The binder covers a mostly helical surface on a bacterial HTH LysR-type domain-containing protein. An exposed tyrosine and tryptophan lie beside a lysine and an arginine, with serine, threonine and glutamine side chains forming a polar border.

Target sequence: MLTKRGVAVIGEREARLLDAVDRVRSIKDAAAEAGISYRTAWSAIQQMEQALGRPMVVSRAGGPGGGATTLTDECRRLLASYQDLRRRLEEILAGAWDTSEATAQAGD

The binder is an antibody Fv, which starts as: VH: DVQLQESGPSLVKPSQTLSLTCSVTGDTITIFFWSWIRKFPGNRLEYMGYVDDDGDETYNPSLKSRISITRDTSKNQYYLDLNSVTTEDTATYYCANYLEEYWGQGTLVTVSA VL: DIVLTQSPATLSVTPGNSVSLSCRASQSIGNNLHWYQQKSHESPRLLIKFASSLLSGIPSRFSGSGSGTDFTLSINSVETEDFGMYFCQQAGSDLVTFGGGTKLEIK

A model of the two together, with the target as the first chain:
Amino acid sequence: MLTKRGVAVIGEREARLLDAVDRVRSIKDAAAEAGISYRTAWSAIQQMEQALGRPMVVSRAGGPGGGATTLTDECRRLLASYQDLRRRLEEILAGAWDTSEATAQAGD
Amino acid sequence: DVQLQESGPSLVKPSQTLSLTCSVTGDTITIFFWSWIRKFPGNRLEYMGYVDDDGDETYNPSLKSRISITRDTSKNQYYLDLNSVTTEDTATYYCANYLEEYWGQGTLVTVSA
Amino acid sequence: DIVLTQSPATLSVTPGNSVSLSCRASQSIGNNLHWYQQKSHESPRLLIKFASSLLSGIPSRFSGSGSGTDFTLSINSVETEDFGMYFCQQAGSDLVTFGGGTKLEIK
């Protein structure tokens, strides 16, 4: 329901972290890949969960990053929405730049 | 319902090693992060470091040469060792968990000749 | 290191009045800023996480605001049990740091 708010919850840093978690199934290993501490990565995930009011990861016995951490279906949908929105914004900005440049050259 | 409790000596002499124990109930120390934090006279708080669910340690760089955080999963306890203490290490020491939502009661350690 | 500067260092207030406590970060930390209360002879107690999210069981007279570098903890109609130390904490970097604290005391 709050896909627009999903964009406000996730930026590029968060999206890269979540994508890494999805690939390596470990918050700890995803943090190492991102060049941040394990605690920093967990804090970022908790921040996103607080903003959404929904879980972003599933881990066993309250032990996130321990062994088996996966993204929830809600998190995957949010990540995909962010990536699609970013692609669309980049296309719009590229188009606006091209249109502005073409108009300036043709104009008068 | 996680509970943490610090134990250890209240007085340590300069140059000795300060050793504390955190006893945990209500959860297992094989999940999440298990931290040590201290409060100096004058109310300054310092994050000292943590041991994670794999037993790996991460330390405040200012303490890295002197600090060791270890655990014993069979006792559900984790430990702080701080080597070569001086009077500047006098502080109240806390153990904490869940990104510092749960804290022990704290134990005052005085370093004095 | 990210330095958190709390002001004022001491705030004297008559119960029933409202107060605001400031925490300023040396660089942007988004909303990864948390507020703790510590009364005499007690452990720190988490009041607000992520700048504005009030923990369950904390009285609604507490609120938090701000993002980036400037953050505020507000207490509407201070009660006698509110006196004590207040600390901010940033946890968005690899080295967790705390502010120097604000002492809230009776006027």

All structures and outcomes here are computed, and none has been measured in an experiment. H: and L: mark the antibody's heavy and light chains, and target residues have no prefix. Numbering runs sequentially along each chain rather than following an antibody scheme.

In the starting model, H:D52, H:D54 and H:D56 form salt bridges with K28, and H:E100 pairs with R39. H:F33 rests against Y38, R39 and W42, while the light chain covers the polar border. Each design is built on the running best and compared with it.

H:F33L + L:F50Y is predicted to weaken binding greatly. The mutations remove the CDR-H1 ring that lies against Y38, R39 and W42, and add a hydroxyl to the CDR-L2 ring covering Q46, Q47 and Q50. Leucine may be a poor substitute for a flat aromatic face, but there is no reliable pose, and the two effects cannot be separated.

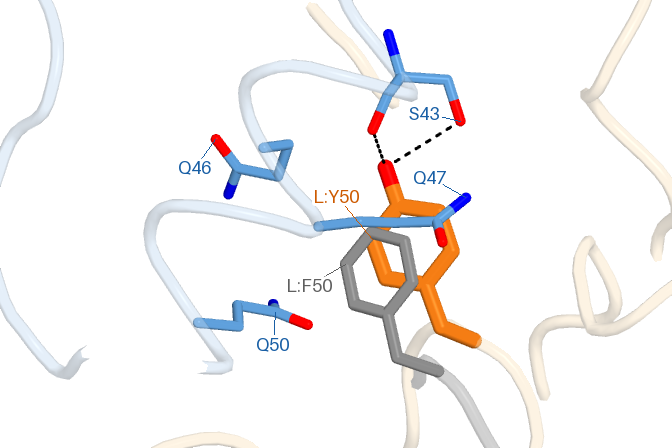
L:F50Y near S43, Q46, Q47 and Q50, with the old side chain gray, the new one orange and target residues blue. Each close-up shows one of several predicted models, with close polar atoms joined by dashes; a bond that most other predictions lack is treated as absent in the text.

With H:D52V, predicted affinity decreases. The CDR-H2 aspartate pairs with K28 and touches Y38. The variant cannot be placed with confidence, but valine has no charge to offer the lysine, which is a likely cost.

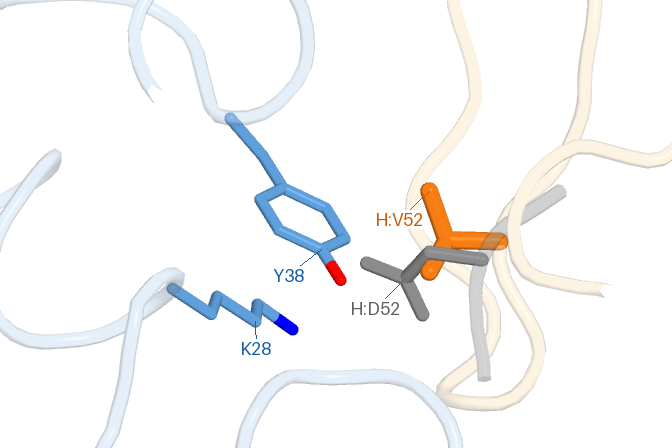
H:D52V beside K28 and Y38.

H:L99Q is predicted to improve binding and becomes the running best. Leucine and glutamine both lie against W42 from this CDR-H3 position, so the local contact does not explain the gain. The new contacts are in CDR-H1, where H:I31 reaches A61 and H:F32 reaches Y38 and S59, suggesting an indirect effect on how the loops settle.

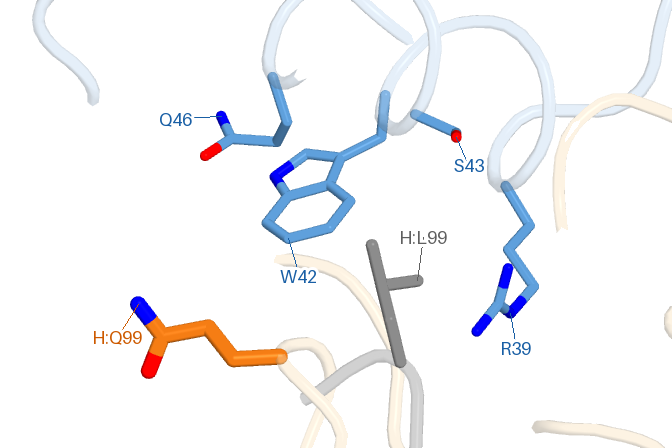
H:L99Q with R39, W42, S43 and Q46.

H:Y50L + H:Y98F is a poorer predicted binder. H:Y50 in CDR-H2 lies along R39 and hydrogen bonds to its backbone, whereas leucine makes no lasting contact. In CDR-H3, H:F98 still meets W42 as the tyrosine does. H:F32 picks up I27, but light-chain hydrogen bonds to S43 and the S37 backbone disappear. The lost hold on R39 is a plausible cause, though it is not isolated.

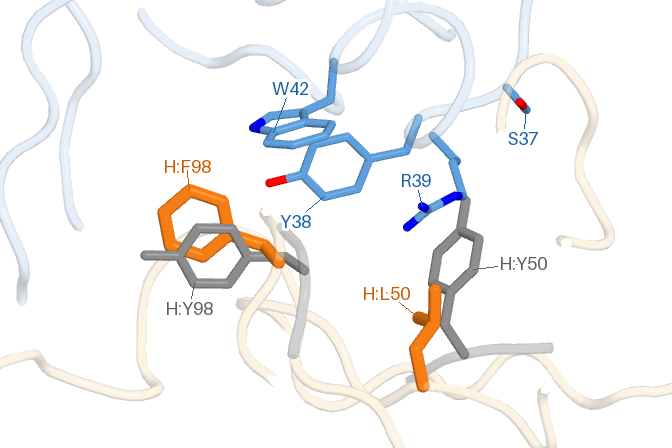
H:Y50L + H:Y98F with S37, Y38, R39 and W42.

For H:D53P + L:A91G, predicted affinity decreases sharply. In the running best, H:D53 of CDR-H2 touches Y38 and hydrogen bonds to it, and L:A91 of CDR-L3 bonds to S43 through its backbone. Proline removes a hydrogen-bonding side chain and constrains the loop, while glycine adds flexibility. No dependable pose shows which matters.

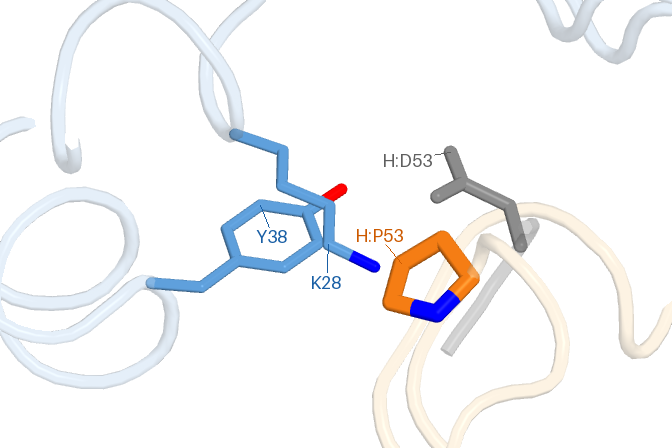
H:D53P near K28 and Y38.

H:I31Y + L:F50E is far inferior by the score. In CDR-H1, H:I31 touches S59 and A61, while the tyrosine instead meets W42, E49 and V57, hydrogen bonding to E49 and the V57 backbone. The glutamate only grazes Q47, where L:F50 spans Q46, Q47 and Q50. The pose shifts, and H:Y50 moves from R39 to Y38. New hydrogen bonds, it seems, need not repay packing lost elsewhere.

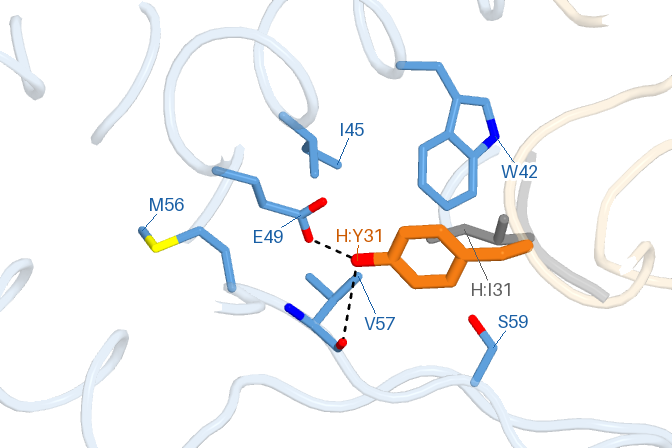
H:I31Y near W42, E49, V57 and S59, with the old binder laid onto the new pose.

H:F32G is predicted to impair binding severely. The CDR-H1 phenylalanine fits against Y38, W42 and S59, and glycine keeps no stable contact. As a lone mutation, this is good evidence that the side chain matters, probably by covering the target's aromatic surface, although glycine may also loosen the loop.

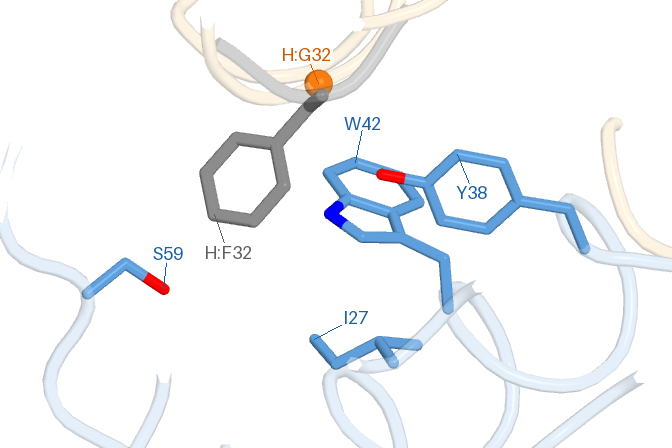
H:F32G with I27, Y38, W42 and S59.

H:Y50R + L:F50R gives a much poorer predicted binder. The rings that lie on R39 and on the target's glutamines both become flexible, positive side chains. The new contacts cannot be modelled reliably, but repulsion from R39 and loss of flat packing surfaces are reasonable suspects.

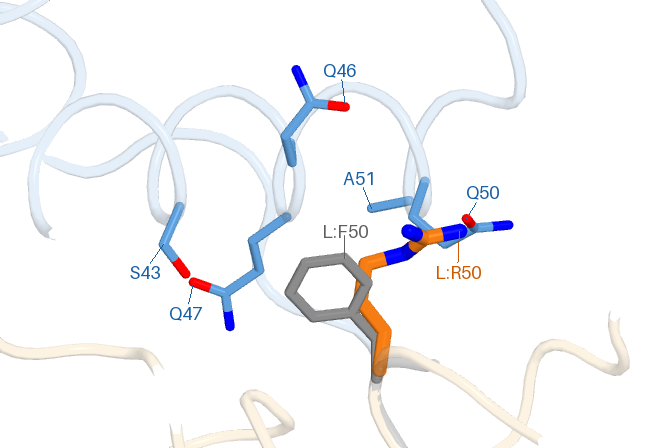
L:F50R near Q46, Q47 and Q50, with the variant laid onto the earlier design's pose.

H:Y98K + L:S53T is predicted to weaken binding. The lysine keeps the tyrosine's contact with W42 and adds a hydrogen bond from its backbone to R39. In CDR-L2, threonine still touches Q50 but lacks the serine's hydrogen bond to it. Either that missing bond or the missing ring could be responsible.

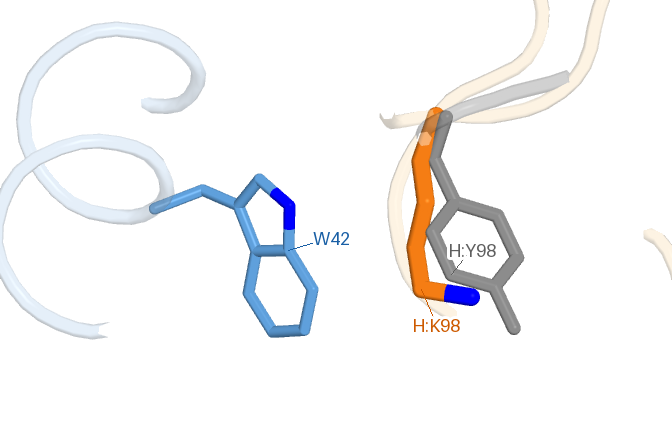
H:Y98K beside W42.

With H:Y50N + H:D53N, predicted affinity decreases steeply. The original CDR-H2 residues hydrogen bond to the R39 backbone and to Y38, respectively. Asparagine can form such bonds too, but it is much shorter than tyrosine and lacks aspartate's charge. The pose is too uncertain to confirm either explanation.

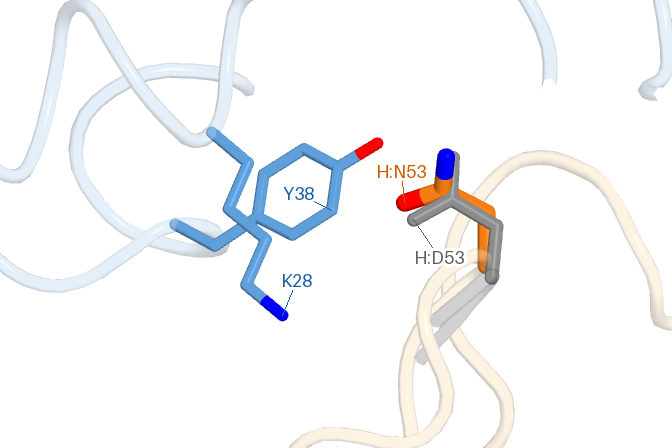
H:D53N near K28 and Y38, with the variant laid onto the earlier design's pose.

H:T28S + L:I29V is inferior by the score. Threonine and serine alike only brush A61 from CDR-H1, and neither version of the CDR-L1 residue holds a target contact. H:F32 loses its contact with Y38, perhaps through a change in loop shape, but the mutated residues' own contacts do not explain the result.

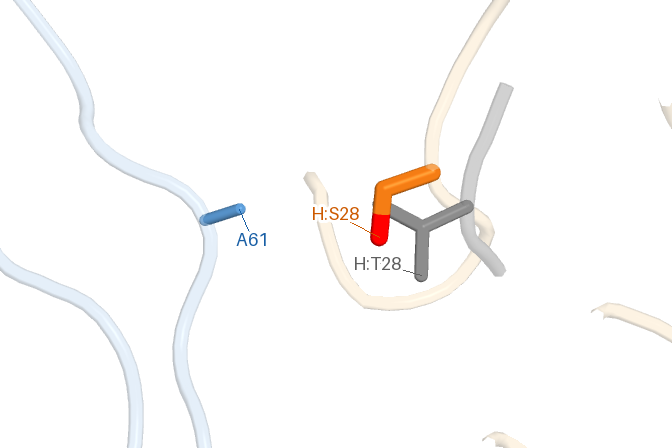
H:T28S beside A61.

H:Y98D is predicted to impair binding. Aspartate still touches W42, but H:F32 leaves Y38, and the hydrogen bonds from L:S53 to Q50 and from L:D94 to the S37 backbone are lost. A small charged group probably supports the tryptophan less well than tyrosine does, with effects that spread across the interface.

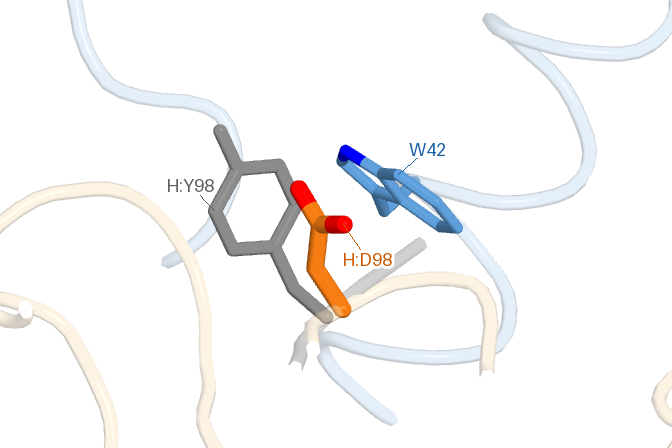
H:Y98D beside W42.

L:N31S + L:A91G is predicted to strengthen binding, and both mutations join H:L99Q in the running best. In CDR-L1, the asparagine's hydrogen bond to Q47 gives way to glancing serine contacts with V7 and Q47. Glycine keeps the backbone bond to S43, which needs no side chain. Elsewhere, H:Y50 gains a bond to the Y38 backbone and L:D94 settles against I36. Smaller residues may let the antibody seat better, though neither mutation can be credited alone. The glycine's presence here also points to proline as the likelier problem in H:D53P + L:A91G.

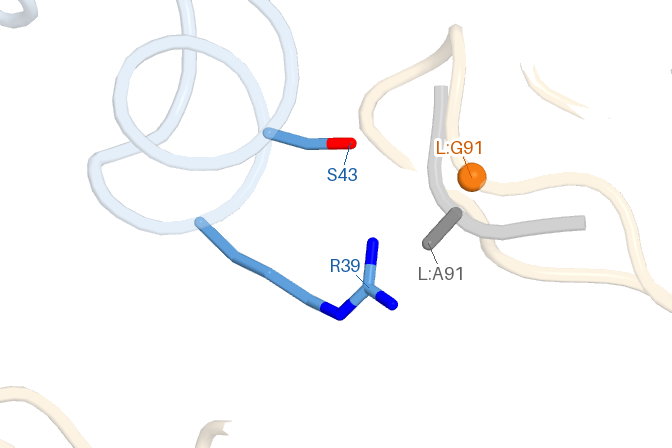
L:A91G with R39 and S43.

H:F32N + L:G92L is a poorer predicted binder than this running best. Asparagine trades the ring's packing on W42 for a hydrogen bond to Y38, while H:D53 loses its hold on that tyrosine. In CDR-L3, leucine skims T40 just as glycine does, but the neighbouring L:S93 loses its backbone bond to T40. The new bond appears not to cover these losses.

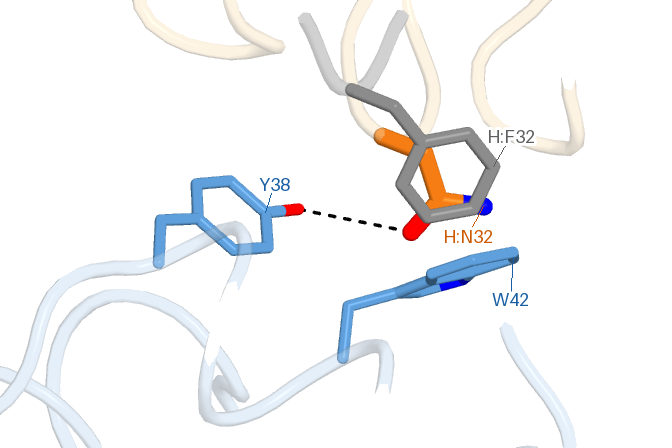
H:F32N with Y38 and W42.

H:F32N + H:D52V is predicted to weaken binding greatly. Here the asparagine gives up W42 without finding a steady partner, and valine keeps the contact with Y38 but forfeits the K28 salt bridge. The antibody shifts, and both H:Y50 and H:D53 lose their hydrogen bonds to Y38. This agrees with the single mutations at these positions, each of which lowers predicted affinity.

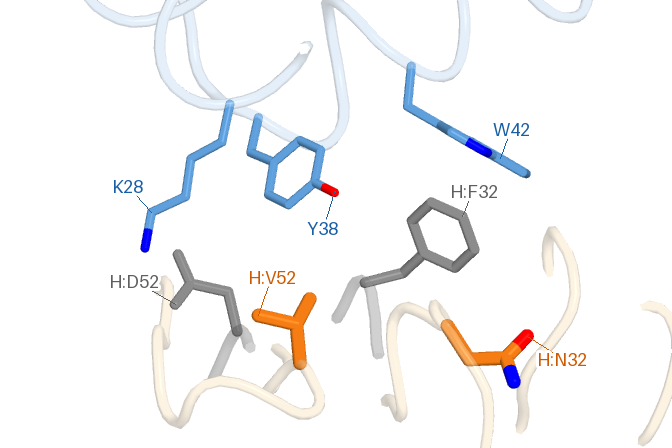
H:F32N + H:D52V with K28, Y38 and W42.

H:Y98D + L:G92L is far inferior by the score. Aspartate stays against W42, the leucine backbone bonds to T40 where glycine only skims it, and H:Q99 gains a bond to Q46. However, H:Y50 loses its bonds to the Y38 and R39 backbone, and L:S93 loses its bond to T40. The aspartate probably contributes, given its result alone, while the leucine's share is unknown.

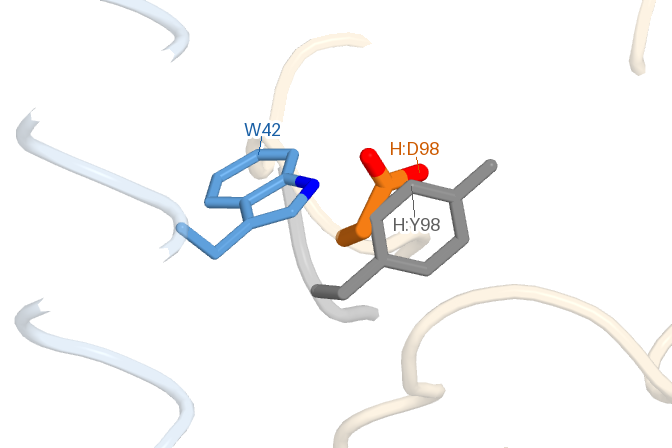
H:Y98D next to W42.

The best design overall carries H:L99Q + L:N31S + L:A91G. It is a far better predicted binder than the start, and its interface is modelled with moderate confidence.

Final sequence: VH: DVQLQESGPSLVKPSQTLSLTCSVTGDTITIFFWSWIRKFPGNRLEYMGYVDDDGDETYNPSLKSRISITRDTSKNQYYLDLNSVTTEDTATYYCANYQEEYWGQGTLVTVSA VL: DIVLTQSPATLSVTPGNSVSLSCRASQSIGSNLHWYQQKSHESPRLLIKFASSLLSGIPSRFSGSGSGTDFTLSINSVETEDFGMYFCQQGGSDLVTFGGGTKLEIK

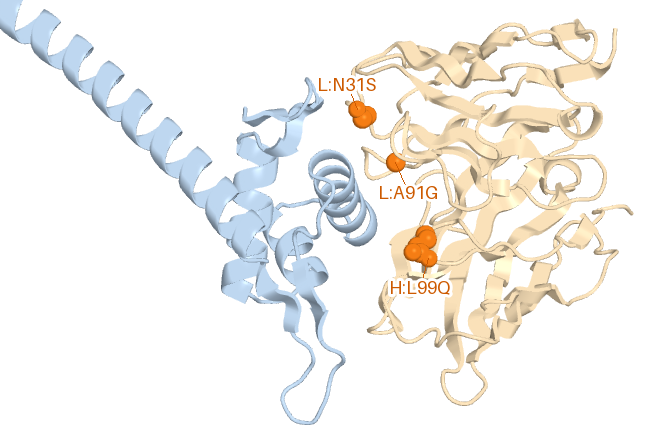
The whole final complex, with the target pale blue, the binder pale orange and side chains that differ from the start as orange spheres.

Against this target, the predictions favor aromatic side chains around Y38, R39 and W42, supplied by H:F32, H:F33, H:Y50 and H:Y98, with glutamine preferred to leucine at H:99. They also favor acidic partners nearby: H:D52 for K28 and H:D53 for Y38. H:D54, H:D56 and H:E100 add salt bridges, and L:D94 hydrogen bonds to S37 and T40, though these positions are untested by mutation.

Along the polar border, the favored design keeps the ring of L:F50 across the glutamines and the hydrogen bonds of L:N32 and L:S53, and it has small residues at L:31 and L:91 together. The predictions argue against replacing interface rings with small or charged side chains, removing the CDR-H2 aspartates at H:52 and H:53, or adding bulk at L:92. The evidence is most direct at H:32, H:52, H:98 and H:99, where mutations appear singly.